Substitutions in a nanobody against a DjlA N-terminal domain protein

The target is a co-chaperone DjlA N-terminal domain-containing protein from unclassified Bacteroidota.

Target sequence: MSSPMSRSVAGYHMLMILSAVDGRFNGKEDKIIRQFMEENLGQLPDLESEMDIISAMKSEDYALHFNTAMNDFYMDSTLDQRNHFLDMATRLVAADKQISKRENLFLNELYNAWEYEREI

Starting nanobody: QVQLVESGGGLVRTGGSLRLSCAASGSTSRMRIFKWYRQAPGLQREWIATILPGGAIDYASSVEGRFTGSRENEETVYLYLNNLEPEDTAVYYCEVFVLREDENYWGQGTQVTVSS

The two are predicted to dock like this:
């Protein structure tokens, strides 16, 4: 059993999974991921190591890992940090194309788990 | 059921401005992604802007600086078209994607014509 991920690692993993299910990496997605990493100063993960983890993961395991990262992020974040992350994740998914069913599934799980509609 | 209505198109001279609106009704969740597109005769549909549920907005490079989007409330978004040129002549479409429904809806479009 693995230790809980930090907010920065969990966030990076969620963004990488969303990018991977899209099947294409582009400049807009790169900018969004870089912005997230820059905003988490002092908590930047070893990008090569974290990329290797996601790259080695079977796509069947993305859902379970995404849910783990989602929960880990929640436990290590404020409401403002979660709302900002929701904007970034949604921007990543919406960057180029129609939103795929897998992307929508992950976004809905994220918005529902963090109770977005009950805030305000 | 979501109903989507665009408006605000019309005929303007080069250098003119218009405000397009897109109203999505039907008492849906706030988890909506609005997108603006345009299609000139004989060309492929072009993405212009995306307005996120939280209000953040992304623009295509072709219109950045001239067009401005905004979210006025949960049902309505605008697209302000400034410094219009004849090349901006197109039918402008609004799309809304409602995350909880996993469904997208399109308006019928609003014509923008820019004369020299």

The site is mostly helical. The binder's CDR1 reaches target T90, A94, Y111, Y116 and E117, CDR2 lies against target T90 and R91, and CDR3 covers target I99, N104, L107, N108 and Y111. Numbering runs sequentially along each chain and follows no antibody scheme. All structures and binding outcomes here are computed predictions, not measurements.

1. What does M31F/G54N/L99P do to the starting design? Binder M31 rests against target Y111, Y116 and E117, while G54 grazes target D87 and Y116. Binder L99 packs against target L107 and Y111, and its backbone hydrogen-bonds to target N104 and N108. Result: Predicted affinity decreases sharply, and no reliable complex emerges. Proline lacks a backbone NH and may disrupt the bonding at 99, though any of the substitutions could contribute.

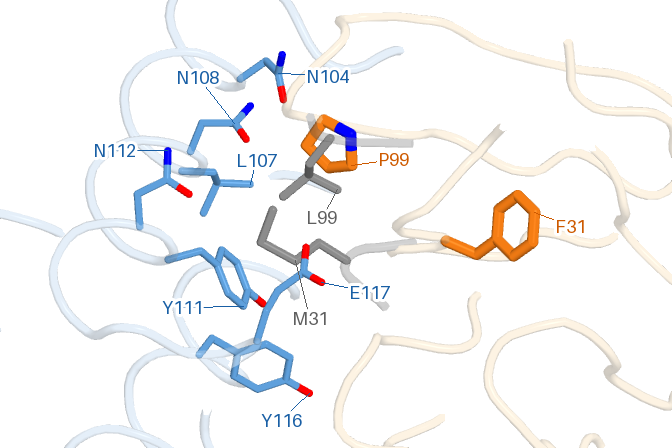
L99P and M31F overlaid on the earlier pose near target N104, Y111 and E117, with old side chains gray, new ones orange and target residues blue. These views use one predicted model apiece and draw its polar contacts as dashes; some don't hold up in repeat predictions, and the text doesn't count them.

2. How does S29L/G54T/L99Y fare? Besides changing binder G54 and L99, it replaces S29, which hydrogen-bonds to target E117. Result: The mutant scores far below the start and has no dependable pose. Leucine cannot make serine's hydrogen bond, and tyrosine may be too bulky beside target L107 and Y111.

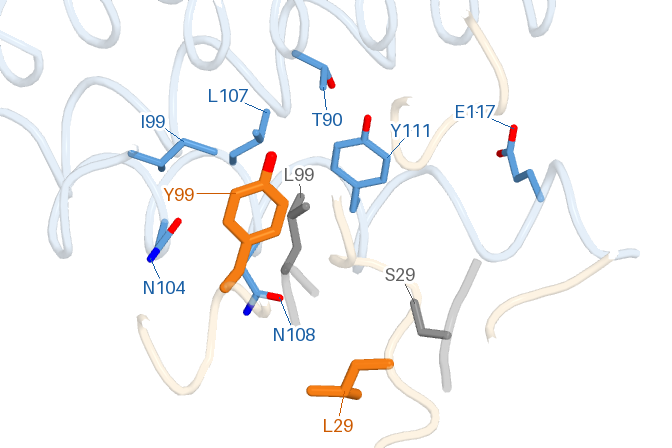
L99Y and S29L with target L107, Y111 and E117.

3. What follows from L52Y/D58Q/L99H? Binder L52 lies against target T90 and R91, binder D58 forms a salt bridge with that arginine, and binder L99 meets target L107 and Y111. Result: The predicted loss is large, and the binder's placement is uncertain. Removing the charge at 58 and putting a polar ring at 99 are both plausible causes.

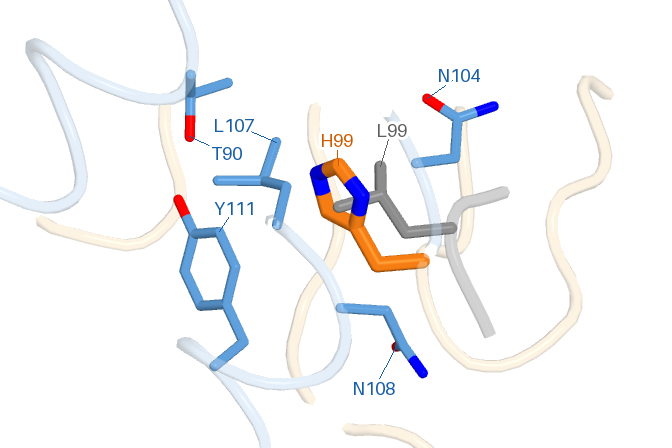
L99H among target N104, L107, N108 and Y111.

4. What happens with L99I/R100K? Binder L99 sits on target L107 and Y111, and binder R100 pairs its charge with target E117. Result: Predicted affinity increases, and this mutant becomes the running best. Binder I99 keeps the packing and the backbone bond to target N104, and now packs against target N108 instead of bonding to it. Binder K100 only brushes target N108 and N112, and binder P53 leaves target T90. Isoleucine, branched nearer the backbone, may fit this helical surface better, but the pair does not isolate it.

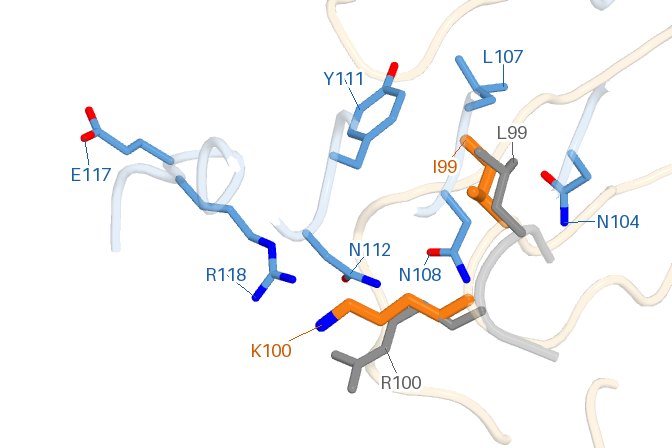
L99I and R100K with target L107, N108, Y111 and E117.

5. How does L52R/P53Y compare? In the running best, binder L52 contacts target D87, T90 and R91, and binder P53 leans on target Y116. Result: By the model, the mutant is much less likely to bind, with no settled pose. Arginine may be repelled by target R91, and losing proline may reshape CDR2.

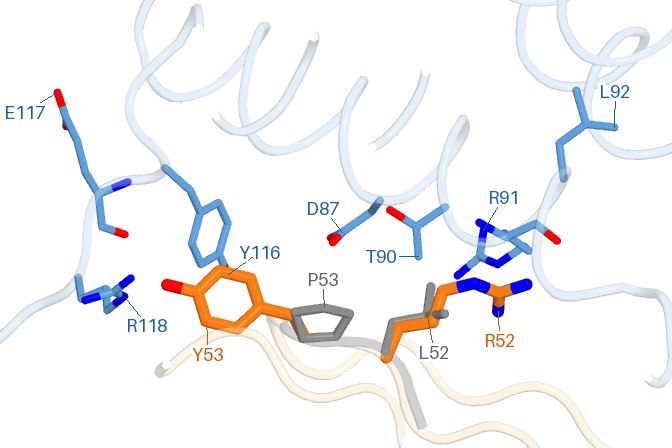
L52R and P53Y overlaid on the earlier pose beside target D87, T90, R91 and Y116.

6. What does D58Y do alone? Binder D58 packs against target R91 and forms a salt bridge with it. Result: The modelled interaction gets much weaker, leaving no trustworthy pose. This single substitution suggests that an aromatic ring cannot stand in for a small, negatively charged partner to the arginine.

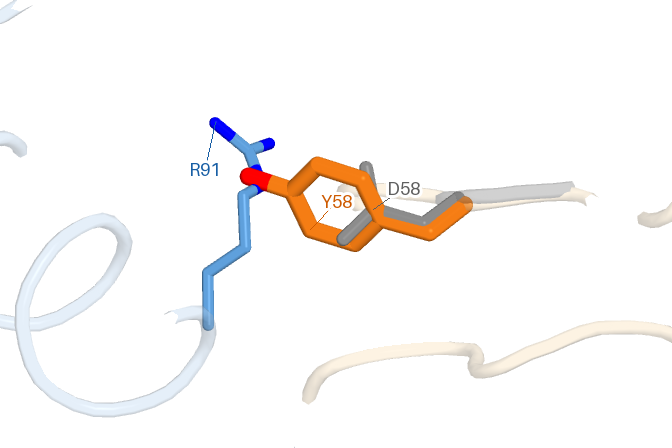
D58Y overlaid on the earlier pose next to target R91.

7. What is the effect of K35L/A56Y/F97V? Binder K35 hydrogen-bonds to the backbone of target A94 and D96, binder A56 skims target R91, and binder F97 covers target I99 and N104. Result: There is a large predicted loss, without a well-defined complex. Leucine cannot donate lysine's hydrogen bonds and valine offers less surface than phenylalanine, so either could be responsible.

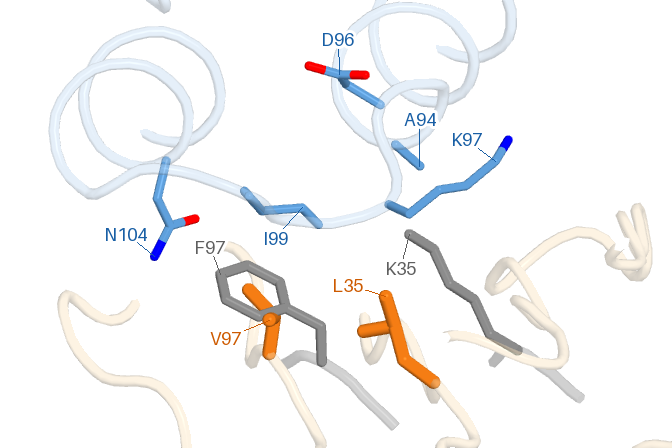
K35L and F97V with target A94, D96, I99 and N104.

8. What happens when I99L restores the starting residue? Binder I99 packs against target L107, N108 and Y111. Result: Predicted affinity decreases. Leucine trades packing against target N108 for a backbone hydrogen bond, and binder K100 gains a salt bridge to target E117. Only position 99 differs, so isoleucine is favored here, probably for its shape, despite the polar contacts that come with leucine.

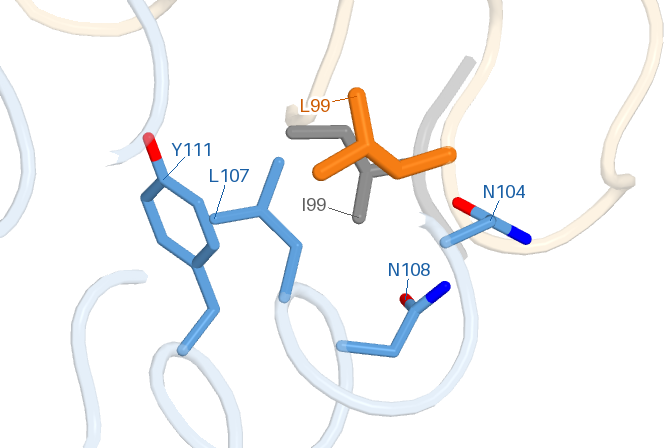
I99L against target N104, L107, N108 and Y111.

9. How does G54R/F97L fare? Binder G54 lies at the fringe of target D87 and Y116, while binder F97 rests on target I99 and N104. Result: It scores far below the running best. Binder R54 hydrogen-bonds to target N83, packs against target D87 and forms a salt bridge with target E115. However, binder L97 retains only target I99, and binder I33 loses target A94. New contacts at the edge apparently cannot repay lost central packing.

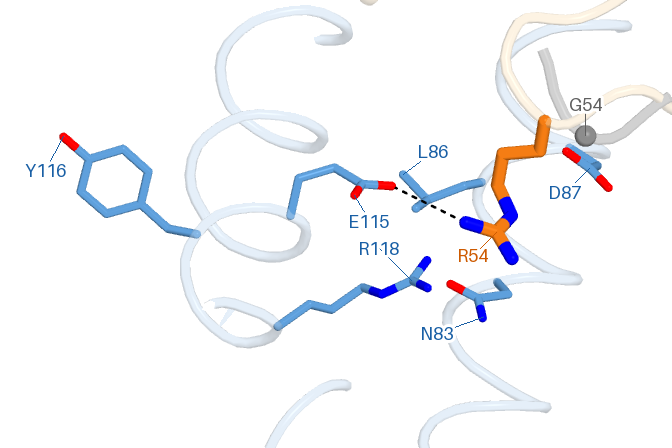
G54R with target N83, D87 and E115.

10. What comes of R32K? Binder R32, in CDR1, makes no lasting contact with the target. Result: The modelled interaction gets stronger, and R32K joins the running best. The lysine makes no lasting contact either. Binder K100 gains a salt bridge to target E117, but that also appears in mutant 8, so the contacts do not clearly explain the gain.

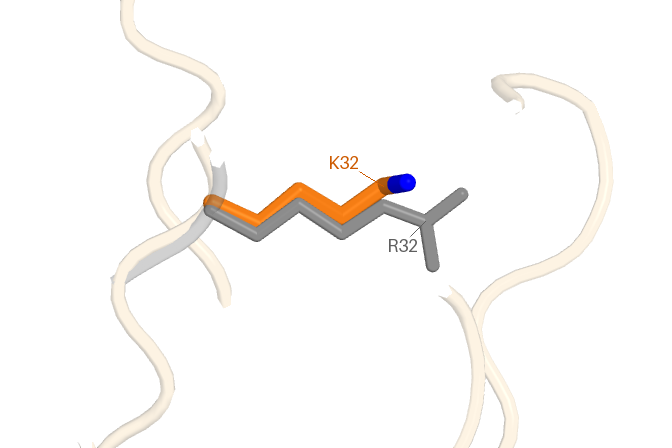
R32K, with no target residue near enough to draw.

11. What does K100Q change? Binder K100 now holds that salt bridge to target E117. Result: Predicted affinity is about the same, and lysine stays. Binder Q100 hydrogen-bonds to target N112 instead, suggesting that the bridge is either dispensable or offset by the new bond.

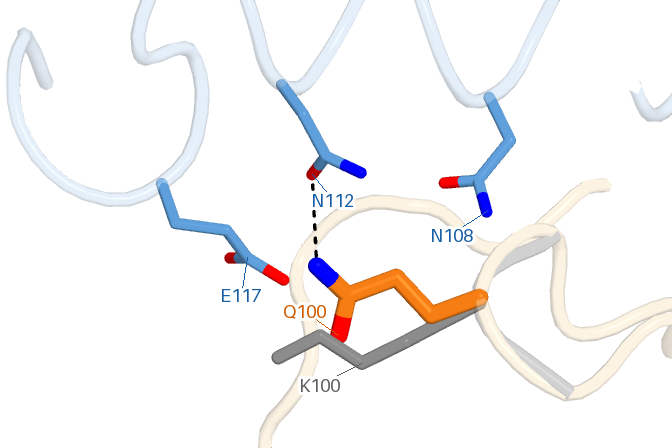
K100Q near target N108, N112 and E117.

12. How does K35Y/I99E/D102F compare? Binder K35 bonds to the backbone of target A94 and D96, and binder I99 covers target L107, N108 and Y111. Binder D102 forms a salt bridge with target K101 and a hydrogen bond with target N104. Result: Predicted affinity decreases greatly, and the pose is unresolved. Likely costs include a charge beside nonpolar target L107 and the loss of the charged groups at binder 35 and 102.

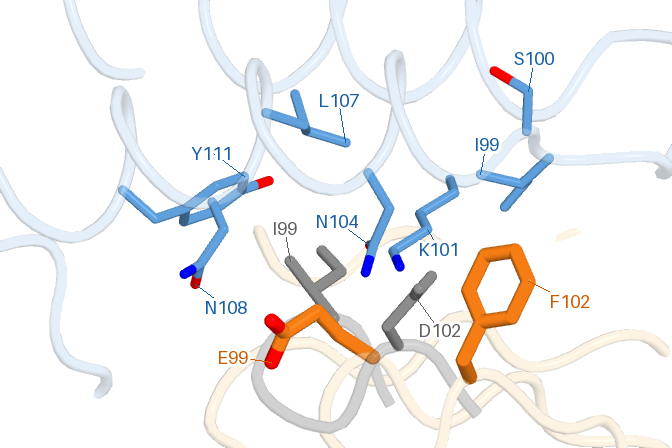
D102F and I99E with target K101, N104, L107 and Y111.

13. What do the aromatic substitutions A56Y/D58W do? Binder A56 lightly contacts target D87 and R91, and binder D58 pairs with that arginine. Result: The mutant is far less likely to bind, by the model. Both rings pack against target R91, and the tryptophan also reaches target A94. The salt bridge is gone, binder I33 loses target A94, and binder K35 loses its bonds to the target backbone. The added bulk may displace these neighbors.

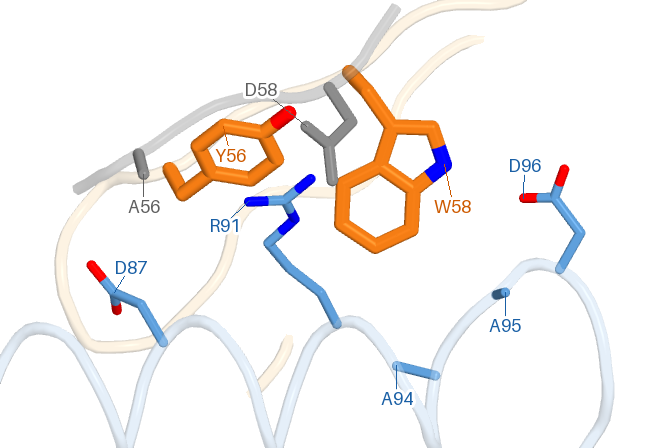
D58W and A56Y beside target D87, R91 and A94.

14. What happens with L52I/G54S/A56K? Binder L52 meets target T90 and R91, the backbone of binder G54 now bonds to target Y116, and binder A56 grazes target D87 and R91. Result: A predicted gain makes this the running best. All three new residues engage target D87: I52 by packing, S54 by a hydrogen bond and K56 by a salt bridge. Binder M31 and P53 lose contacts with target Y116. Complementing the aspartate probably outweighs that, although no single substitution can be credited.

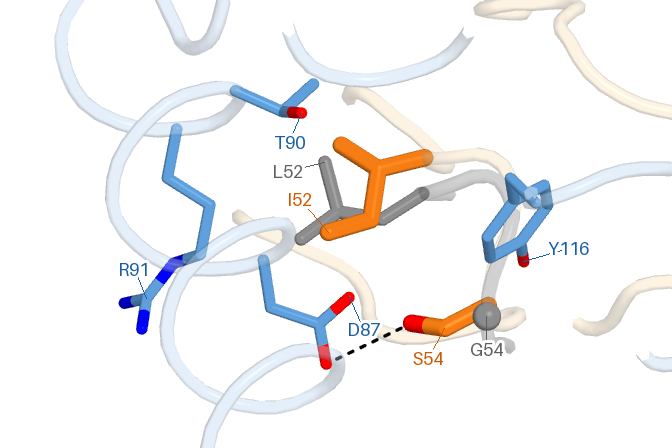
L52I and G54S with target D87, T90, R91 and Y116.

15. What is the effect of M31L/N104S? Binder M31 lies against target Y111 and E117, while the binder's own N104 has no consistent partner. Result: The mutant scores roughly level with the running best and is not kept. Binder L31 retains target Y111, and binder S104 just reaches target Q98. Nonpolar contact with the tyrosine may be enough at 31.

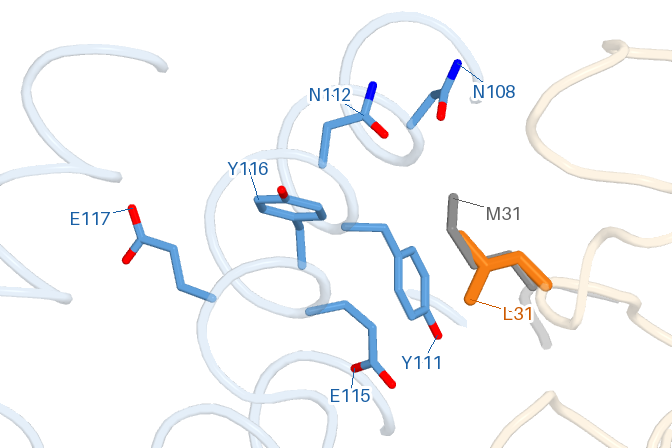
M31L near target Y111, Y116 and E117.

16. How does S54Q/F97S fare? Binder S54 hydrogen-bonds to target D87, and binder F97 packs against target I99 and N104. Result: The modelled interaction gets far weaker, with no reliable placement. Serine probably leaves the ring's patch uncovered, and glutamine may be too long for the bond at 54.

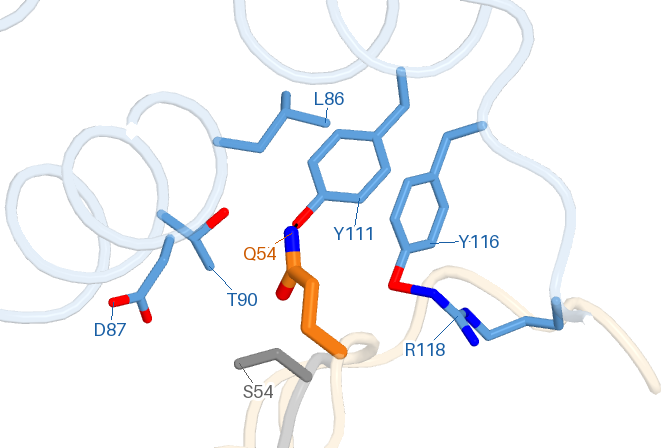
S54Q with target D87, T90 and Y116.

17. What follows from S29N/R30Y/S54R? Binder S29 and the backbone of R30 hydrogen-bond to target E117, and binder S54 bonds to target D87. Result: Predicted affinity decreases. Binder N29 loses steady contact, and Y30 merely packs against target E117. Binder R54 contacts target N83 and Y116 and forms a salt bridge with target D87, while binder K56 loses its own. Binder K100 gains a bond to target N112. The mutant seems to give up the CDR1 bonds to the glutamate while only exchanging one bridge for another.

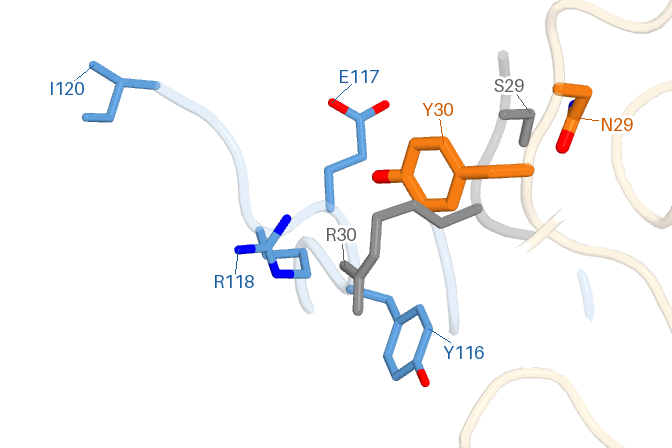
R30Y and S29N near target Y116, E117 and R118.

The best design overall is mutant 14, which carries R32K/L52I/G54S/A56K/L99I/R100K and has much higher predicted affinity than the start.

Final sequence: QVQLVESGGGLVRTGGSLRLSCAASGSTSRMKIFKWYRQAPGLQREWIATIIPSGKIDYASSVEGRFTGSRENEETVYLYLNNLEPEDTAVYYCEVFVIKEDENYWGQGTQVTVSS

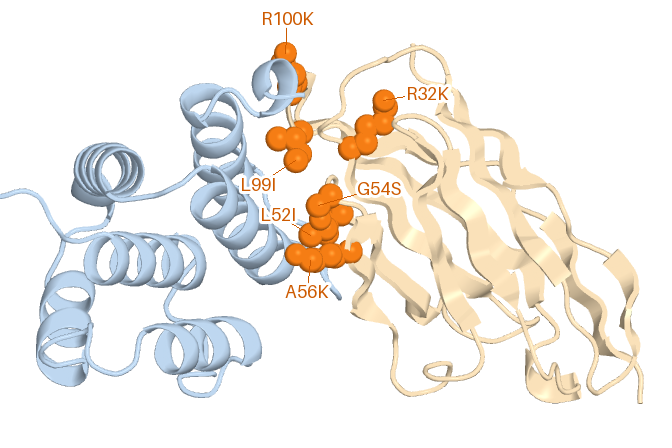
The final complex, with the target pale blue, the binder pale orange and side chains that differ from the start as orange spheres.

The predictions favor a nonpolar center bordered by matched polar groups. In CDR3, that means isoleucine at 99 against target L107, N108 and Y111, phenylalanine at 97 over target I99 and N104, and aspartate at 102 facing target K101. In CDR2, they favor an aliphatic residue at 52, aspartate at 58 for target R91, and serine at 54 with lysine at 56 for target D87. In CDR1, the best design keeps I33 and K35 at target A94, a nonpolar residue at 31 on target Y111, and hydrogen bonds from 29 and 30 to target E117. Lysine is preferred to arginine at binder 32 for unclear reasons, while binder 100 accepts lysine or glutamine.

The predictions argue against aromatic residues at binder 58, rings or a negative charge at 99, smaller residues at 97, and replacing K35. Single substitutions support the choices of binder K32, D58 and I99; the other preferences rest on combined changes or modelled contacts and are less certain.